Fitting a nanobody to the strands and acidic loops of a minor capsid protein

The site on this minor capsid protein poses a mixed chemical problem. Its strands expose aliphatic and aromatic side chains among charged ones, while the adjoining loops are rich in carboxylates. A binder must cover nonpolar surface without stranding the polar groups it shields from water. The binder here is a 124-residue nanobody, numbered sequentially along its chain. All structures and effects on binding described below are predicted by computation, not measured.

Target sequence: MSILADLQVALESLDVPIETGVFSDTAPSKYMVIVPMSDRFDLHSDNLPCIDVQEARISIYSKGSYTALKNQVVQLLLASSFTITARSYIGFEDDTGYYHYNVDVAKHYEIGGN

Starting nanobody: QVQLQESGGGLEQAGDSLRLSCAASGLDISYYDMGWFRQAPGKEREFVAYITEGIGNTYYTNSVKGRFTISRDNAKNTVYLQMNSLKPEDTAVYYCARGLPGYRMTSVKGASYWGQGTQVTVSS

A model of the two together, with the target as the first chain:
Amino acid sequence: MSILADLQVALESLDVPIETGVFSDTAPSKYMVIVPMSDRFDLHSDNLPCIDVQEARISIYSKGSYTALKNQVVQLLLASSFTITARSYIGFEDDTGYYHYNVDVAKHYEIGGN
Amino acid sequence: QVQLQESGGGLEQAGDSLRLSCAASGLDISYYDMGWFRQAPGKEREFVAYITEGIGNTYYTNSVKGRFTISRDNAKNTVYLQMNSLKPEDTAVYYCARGLPGYRMTSVKGASYWGQGTQVTVSS
């Protein structure tokens, strides 16, 4: 179970490219990057630690207004089992013309029986 | 005003190790990919290594894999390049740079806000 894979599925209905590596060609006018952040275990009071808390970031890049895409991303994540932990406007990149906005999320996963 | 300040270069013998630092000001590196490039005399500036935002996936040019390690300390707003098993071919001015959206940081097109560089010289 992976937050990165779950985010890909949750956001696939948007008609906006999701990059999980680097573009080989000129990037589109709007795109998103799913960025792995930290993972941590969380302790249970009833048993050994069995929760894996995975964190990720959706970095939104947009030439022109980013607001509609940002709102759509937030709505899809709220309709799913993700926790939104931060939303941040980062800045405007004069050299490339992209606005940069981040949505940080977390999700809890049960640790499998290995 | 964005500034990247490289330091830690010097004269080393083949097989030695050296650690470069890149201190950033006017920029919070935690939001960006960060990287190192180098330029040998008479050659074009070339990609060495970059580290992504977040947990920091790392990427290296083939000639330095297994010898160089890029890392970042977001609390100190600093990027590092640990260079082990140095070779004379590693002689160059090393530059720190910030990643640009829309491009791979494996080429100079994907990097900006270059520092002034720090000289690394490796004798045989």
């Amino acid at each position: 179970m992976s937050i990165l894979a779950d985010l890909q599925v949750a956001l696939e209905s948007l008609d906006v490219p999701i990059e999980t590596g680097v573009f080989s060609d000129t990037a589109p006018s709007k795109y998103m990057v799913i960025v792995p952040m930290s993972d941590r275990f969380d302790l249970h009071s009833d048993n050994l630690p069995c929760i894996d808390v995975q964190e990720a970031r959706i970095s939104i890049y947009s030439k022109g207004s980013y607001t509609a895409l940002k709102n759509q991303v937030v709505q899809l994540l709220l309709a799913s089992s993700f926790t939104i932990t931060a939303r941040s406007y980062i800045g405007f990149e004069d050299d490339t013309g992209y606005y940069h906005y981040n949505v940080d999320v977390a999700k809890h996963y049960e640790i499998g029986g290995n | 005003q964005v500034q990247l300040q490289e330091s830690g270069g010097g004269l080393e013998q083949a097989g030695d190790s050296l650690r470069l630092s890149c201190a950033a000001s006017g920029l919070d590196i935690s939001y960006y990919d960060m990287g190192w490039f180098r330029q040998a005399p008479g050659k074009e500036r070339e990609f060495v290594a970059y580290i992504t935002e977040g947990i920091g996936n790392t990427y290296y040019t083939n000639s330095v894999k297994g010898r160089f390690t890029i890392s970042r300390d977001n609390a100190k707003n600093t990027v590092y390049l640990q260079m082990n098993s140095l070779k004379p071919e590693d002689t160059a001015v090393y530059y720190c740079a910030r990643g640009l959206p829309g491009y791979r940081m494996t080429s100079v097109k994907g990097a900006s806000y270059w520092g002034q560089g720090t000289q690394v010289t490796v004798s045989s």

Initially, binder Y31 in CDR1 rests on target I90. In CDR2, E53 lies against target V35, forms a salt bridge with R57 and hydrogen-bonds to S59, while I55 contacts target P36 and M37 and pairs its backbone with that of P36. In CDR3, R98 forms a salt bridge with target E93, and residues 101 to 104 meet a largely aromatic patch and nearby loops. Each mutant is built from and compared with the reference, the best design so far.

Y113P, in CDR3, gives a predicted loss. The tyrosine has no stable target contact, and the mutant cannot be placed reliably, so contacts do not explain the result.

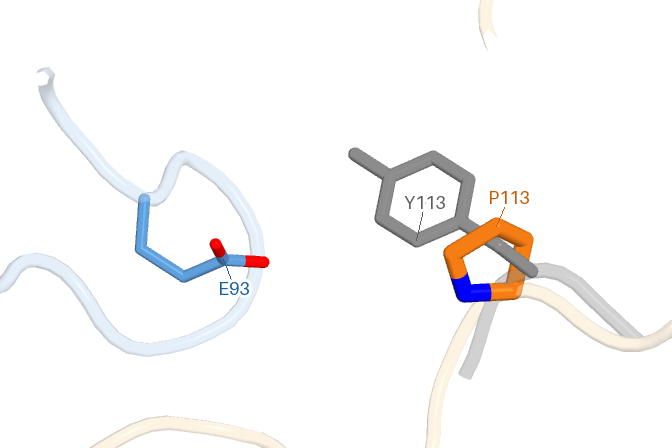
Y113P is overlaid on the reference pose near target E93, with the old side chain gray, the new one orange and the target blue. Each close-up shows one of several predicted models, with close polar atoms joined by dashes; only those that persist from model to model count as bonds in the text.

Y103F/V108P strengthens the modelled interaction and becomes the reference. In CDR3, Y103 lay against target T96, whereas F103, lacking the hydroxyl, meets the target loop at F23, D25, T26 and A27. Position 108 makes no lasting contact either way. Binder Y32 gains hydrogen bonds to target E93 and H100, while E53 loses its bond to S59 and P101 leaves target E93 and Y98. The new loop packing may be responsible, but neither edit is tested alone.

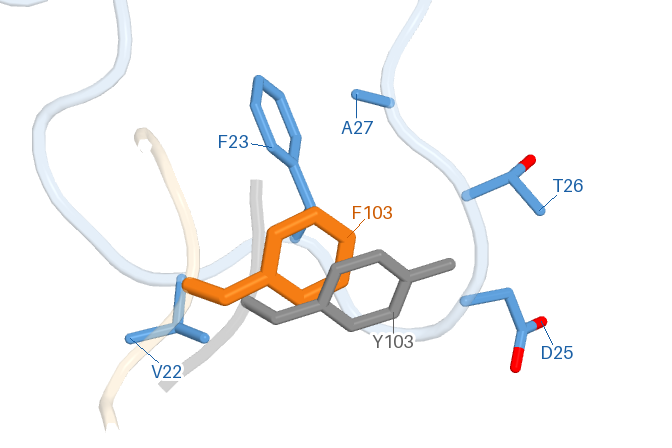
Y103F is shown with target V22, F23, D25, T26 and A27, the old binder overlaid on the new pose.

L100R, also in CDR3, is expected to enhance affinity and is kept. Leucine only grazes target D95 and T96, arginine only grazes D25, and binder R98 loses a salt bridge it had made to D95. These contacts do not explain the gain, although added positive charge may suit the acidic surroundings.

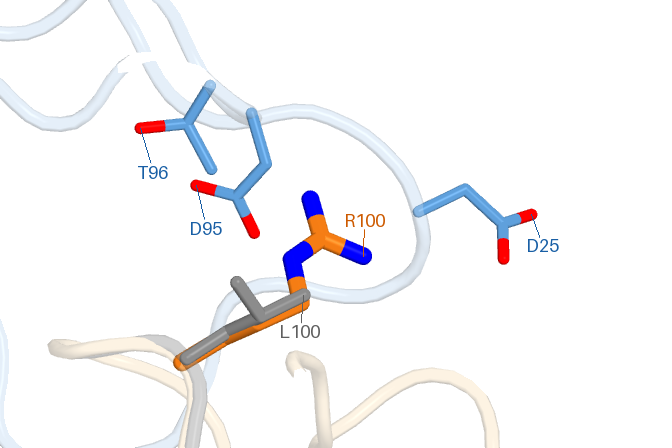
L100R is shown with target D25, D95 and T96.

G102L underperforms in silico. Leucine reaches target F23, Y31 and Y98, but the glycine's backbone hydrogen bonds to V22 and F23 disappear. Binder P101 also loses its backbone bond to target Y31, and F103 leaves F23 and D25. The new packing apparently fails to repay these losses.

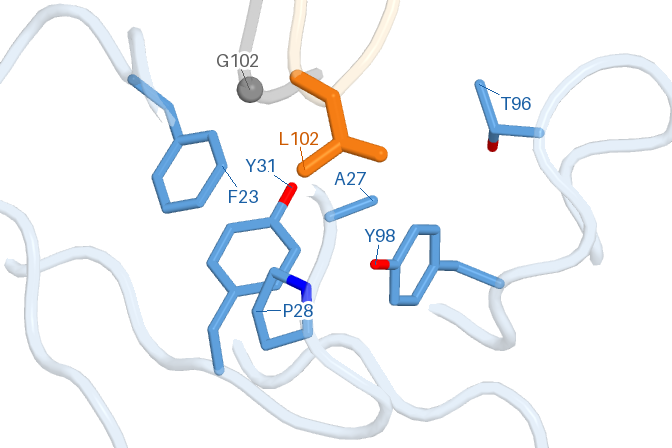
G102L is shown among target F23, Y31 and Y98, the old binder overlaid on the new pose.

G102W yields a predicted gain and is carried forward. It too gives up the backbone bonds of G102 and P101, but the tryptophan settles against target P17, E19, A27, P28 and Y31. Its broad indole ring plausibly covers enough surface, including two proline rings, to make the exchange worthwhile.

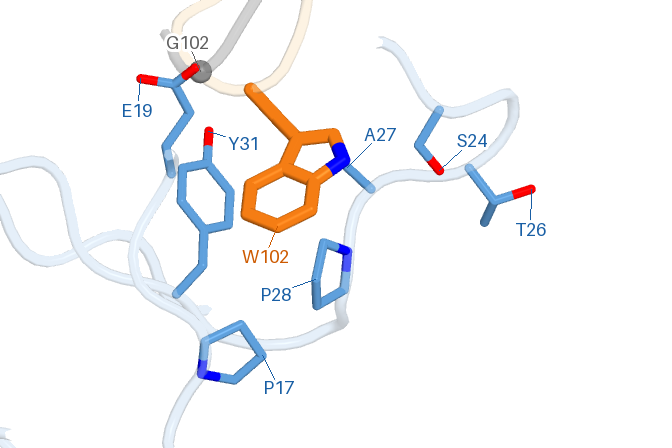
G102W is shown with target P17, E19, A27, P28 and Y31.

I55L/F103M is a poorer predicted binder. L55 still contacts target P36 and M37 but lacks the backbone hydrogen bond. Where F103 lay along target D25, T26 and A27, M103 merely brushes E19 and D25. A flexible chain may cover this loop less well than a flat ring, though either edit could contribute.

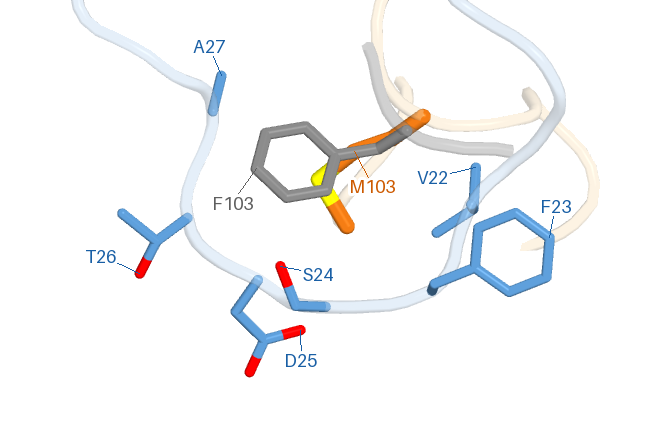
F103M is shown beside the target loop from V22 to A27.

R98S produces a large predicted loss. Serine makes no persistent contact, so the salt bridge to target E93 is gone, as are the hydrogen bonds that binder Y113 makes to target D94 and D95 in the reference. The arginine seems both to pair with a carboxylate and to support neighbouring contacts.

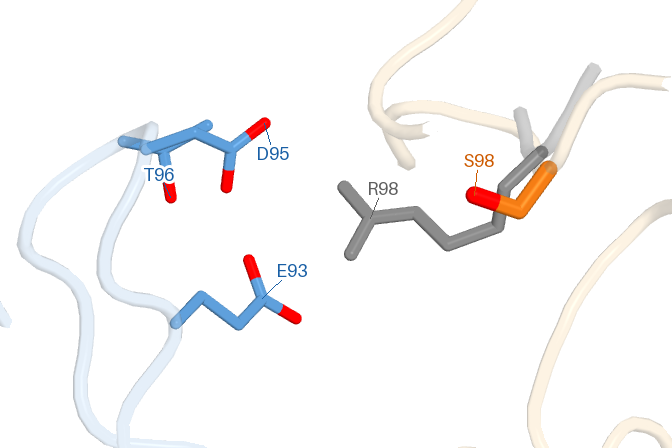
R98S is shown with target E93, D95 and T96.

With R98D, the modelled interaction gets much weaker. No dependable placement emerges, so the new contacts are unknown. Repulsion is a reasonable inference, since a carboxylate replaces the cation that paired with target E93.

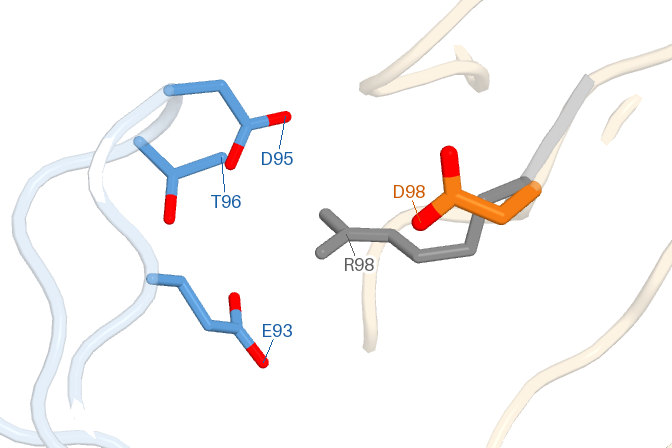
R98D is overlaid on the reference pose near target E93, D95 and T96.

W102P is expected to reduce affinity. Proline retains target A27 and Y31 and adds T96 and Y98, but gives up P17, E19 and P28. Binder R100 gains a salt bridge to target D95, and P101 gains contacts with E93 and T96, while binder Y32 leaves target H100 and F103 leaves T26. As with leucine, the smaller residue appears unable to replace the indole's coverage.

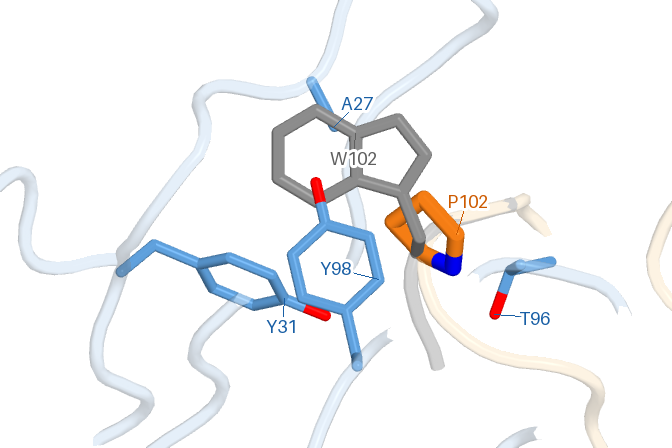
W102P is shown with target A27, Y31, T96 and Y98, the old binder overlaid on the new pose.

Y31W/I55V underperforms by a wide margin in silico. In the reference, binder Y31 lies against target R57 and I90, and I55 holds P36 and M37. The mutant's binding geometry is uncertain, so the loss cannot be assigned to either the bulkier ring or the shorter aliphatic chain.

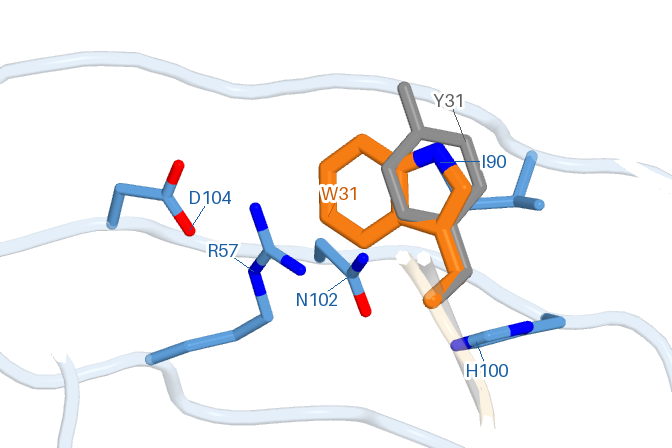
Binder edit Y31W is overlaid on the reference pose near target R57, I90, H100, N102 and D104.

Y32V/Y113F weakens the modelled interaction. In CDR1, valine keeps neither the tyrosine's hydrogen bonds to target E93 and H100 nor its packing against H100. F113 still touches target D95 but no longer hydrogen-bonds to D94 or D95. Both edits remove a hydroxyl from polar surroundings, and their costs cannot be separated.

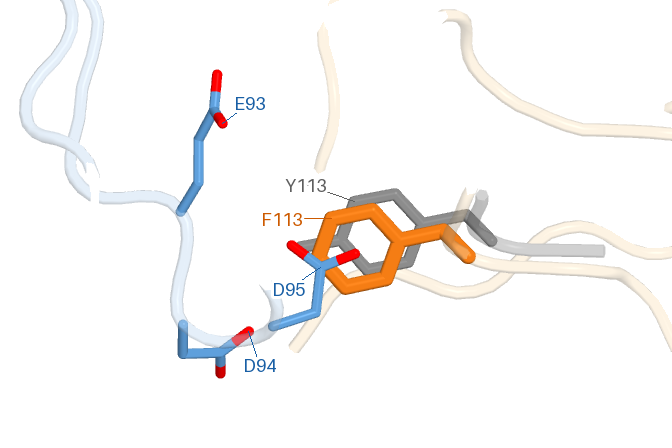
Y113F is shown with target E93, D94 and D95.

R98Y is a far poorer predicted binder. A hydrogen bond to target D95 replaces the E93 salt bridge, and binder Y113 loses its hold on D94 and D95. New hydrogen bonds from W102 to target S24 and T26 do not compensate. Together with serine and aspartate, this suggests that position 98 needs arginine's charge and reach.

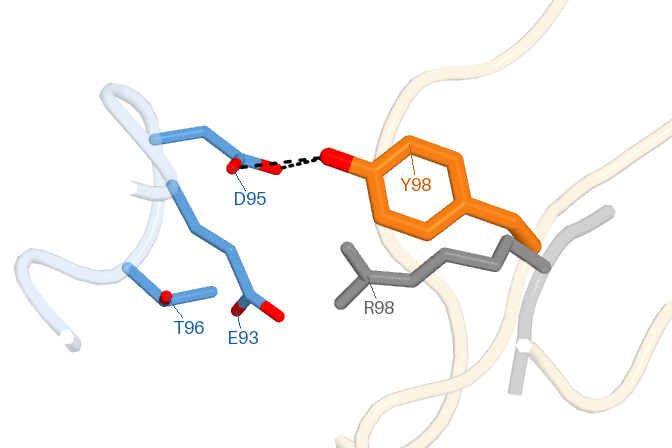
R98Y is shown with target E93, D95 and T96.

S30Q, in CDR1, leaves predicted affinity about unchanged and is not adopted. Both side chains only skim target R57, which suggests a peripheral position. Binder F103 loses contact with target T26 at no evident cost.

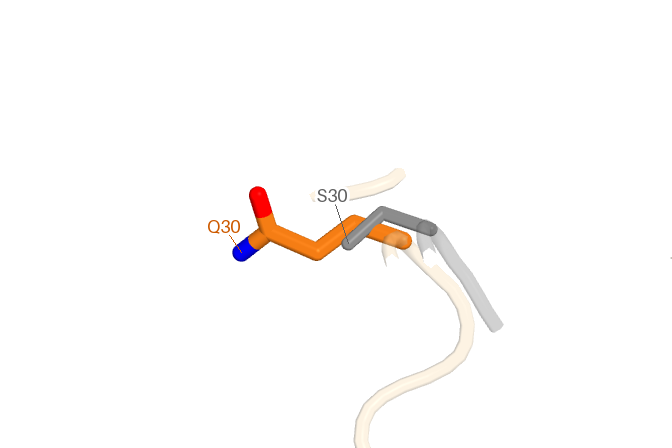
S30Q is shown with no target residue close enough to draw.

I55L/W102G brings a predicted loss. L55 again lacks the backbone bond to target P36, and glycine trades the indole's packing for glancing contacts with target E19, G21, V22, F23 and V33. Binder P101 regains its bond to target Y31, while Y113 loses its bond to D94. The result agrees with the earlier advantage of tryptophan over glycine.

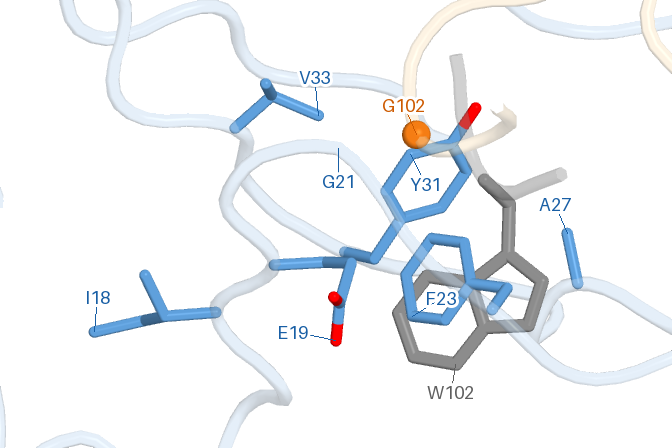
W102G is shown with target E19, G21, F23, A27, Y31 and V33.

I55L/R104F performs about as well as the reference in silico and is not kept. L55 retains its packing without the backbone bond, and F104 lies against target G21 and F23, which arginine touched only lightly. Either both edits are nearly neutral or they offset each other. If leucine is neutral, its partner edits would account for the earlier losses.

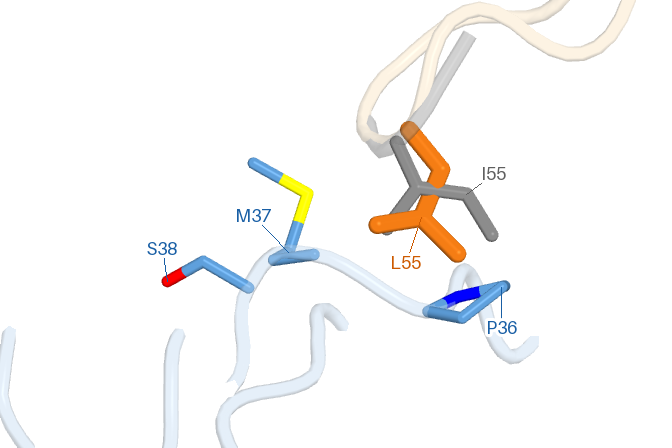
I55L is shown with target P36, M37 and S38.

P101Y/Y113P outperforms the reference in silico, and both edits are kept. Where P101 contacted target Y61, Y101 spans E19, Y31, V33 and Y61, and binder W102 now also reaches I18. P113 stays against target D95 but forfeits the tyrosine's hydrogen bonds. Because Y113P alone was unfavourable, the broader packing of Y101 is the likelier cause, although that test used a different background and P101Y is never isolated.

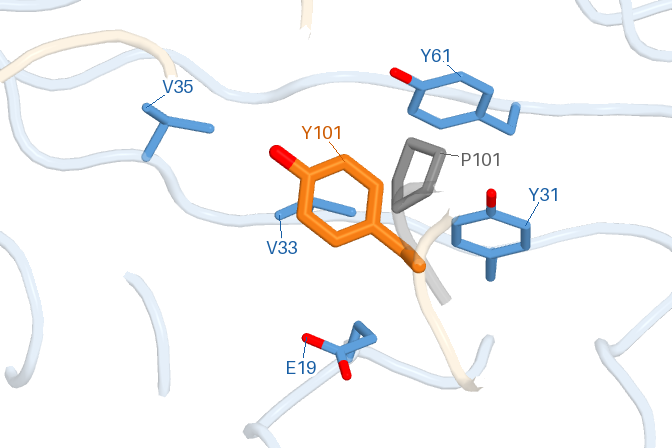
P101Y is shown with target E19, Y31, V33, V35 and Y61.

The best design therefore carries L100R/P101Y/G102W/Y103F/V108P/Y113P. It is a far better predicted binder than the starting nanobody, and its interface is modelled with confidence.

Final nanobody: QVQLQESGGGLEQAGDSLRLSCAASGLDISYYDMGWFRQAPGKEREFVAYITEGIGNTYYTNSVKGRFTISRDNAKNTVYLQMNSLKPEDTAVYYCARGRYWFRMTSPKGASPWGQGTQVTVSS

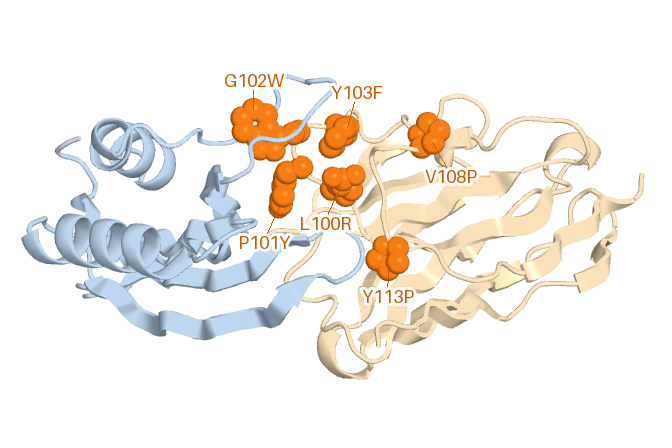
The final complex shows the target in pale blue and the binder in pale orange, with side chains that differ from the start as orange spheres.

Against this target, the predictions favour a CDR3 that combines positive charge with aromatic surface. Arginine at 98 pairs with target E93 and, in the final model, D95, and arginine is preferred to leucine at 100. Y101 covers the strand face around target V33 and Y61, W102 spans the surface around P17, P28 and target Y31, and F103 follows the loop from D25 to A27. The other binder loops keep their original residues: Y31 against target R57 and I90, Y32 hydrogen-bonded to H100, acidic E53 paired with R57, and aliphatic I55 on P36 and M37. Binder positions 30 and 104 appear more tolerant, while proline at 113 is favoured only in company with Y101. The predictions weigh most clearly against neutral or acidic replacements for R98 and smaller residues in place of W102. Less directly, through paired edits, they also discourage replacing binder Y31, Y32 or F103.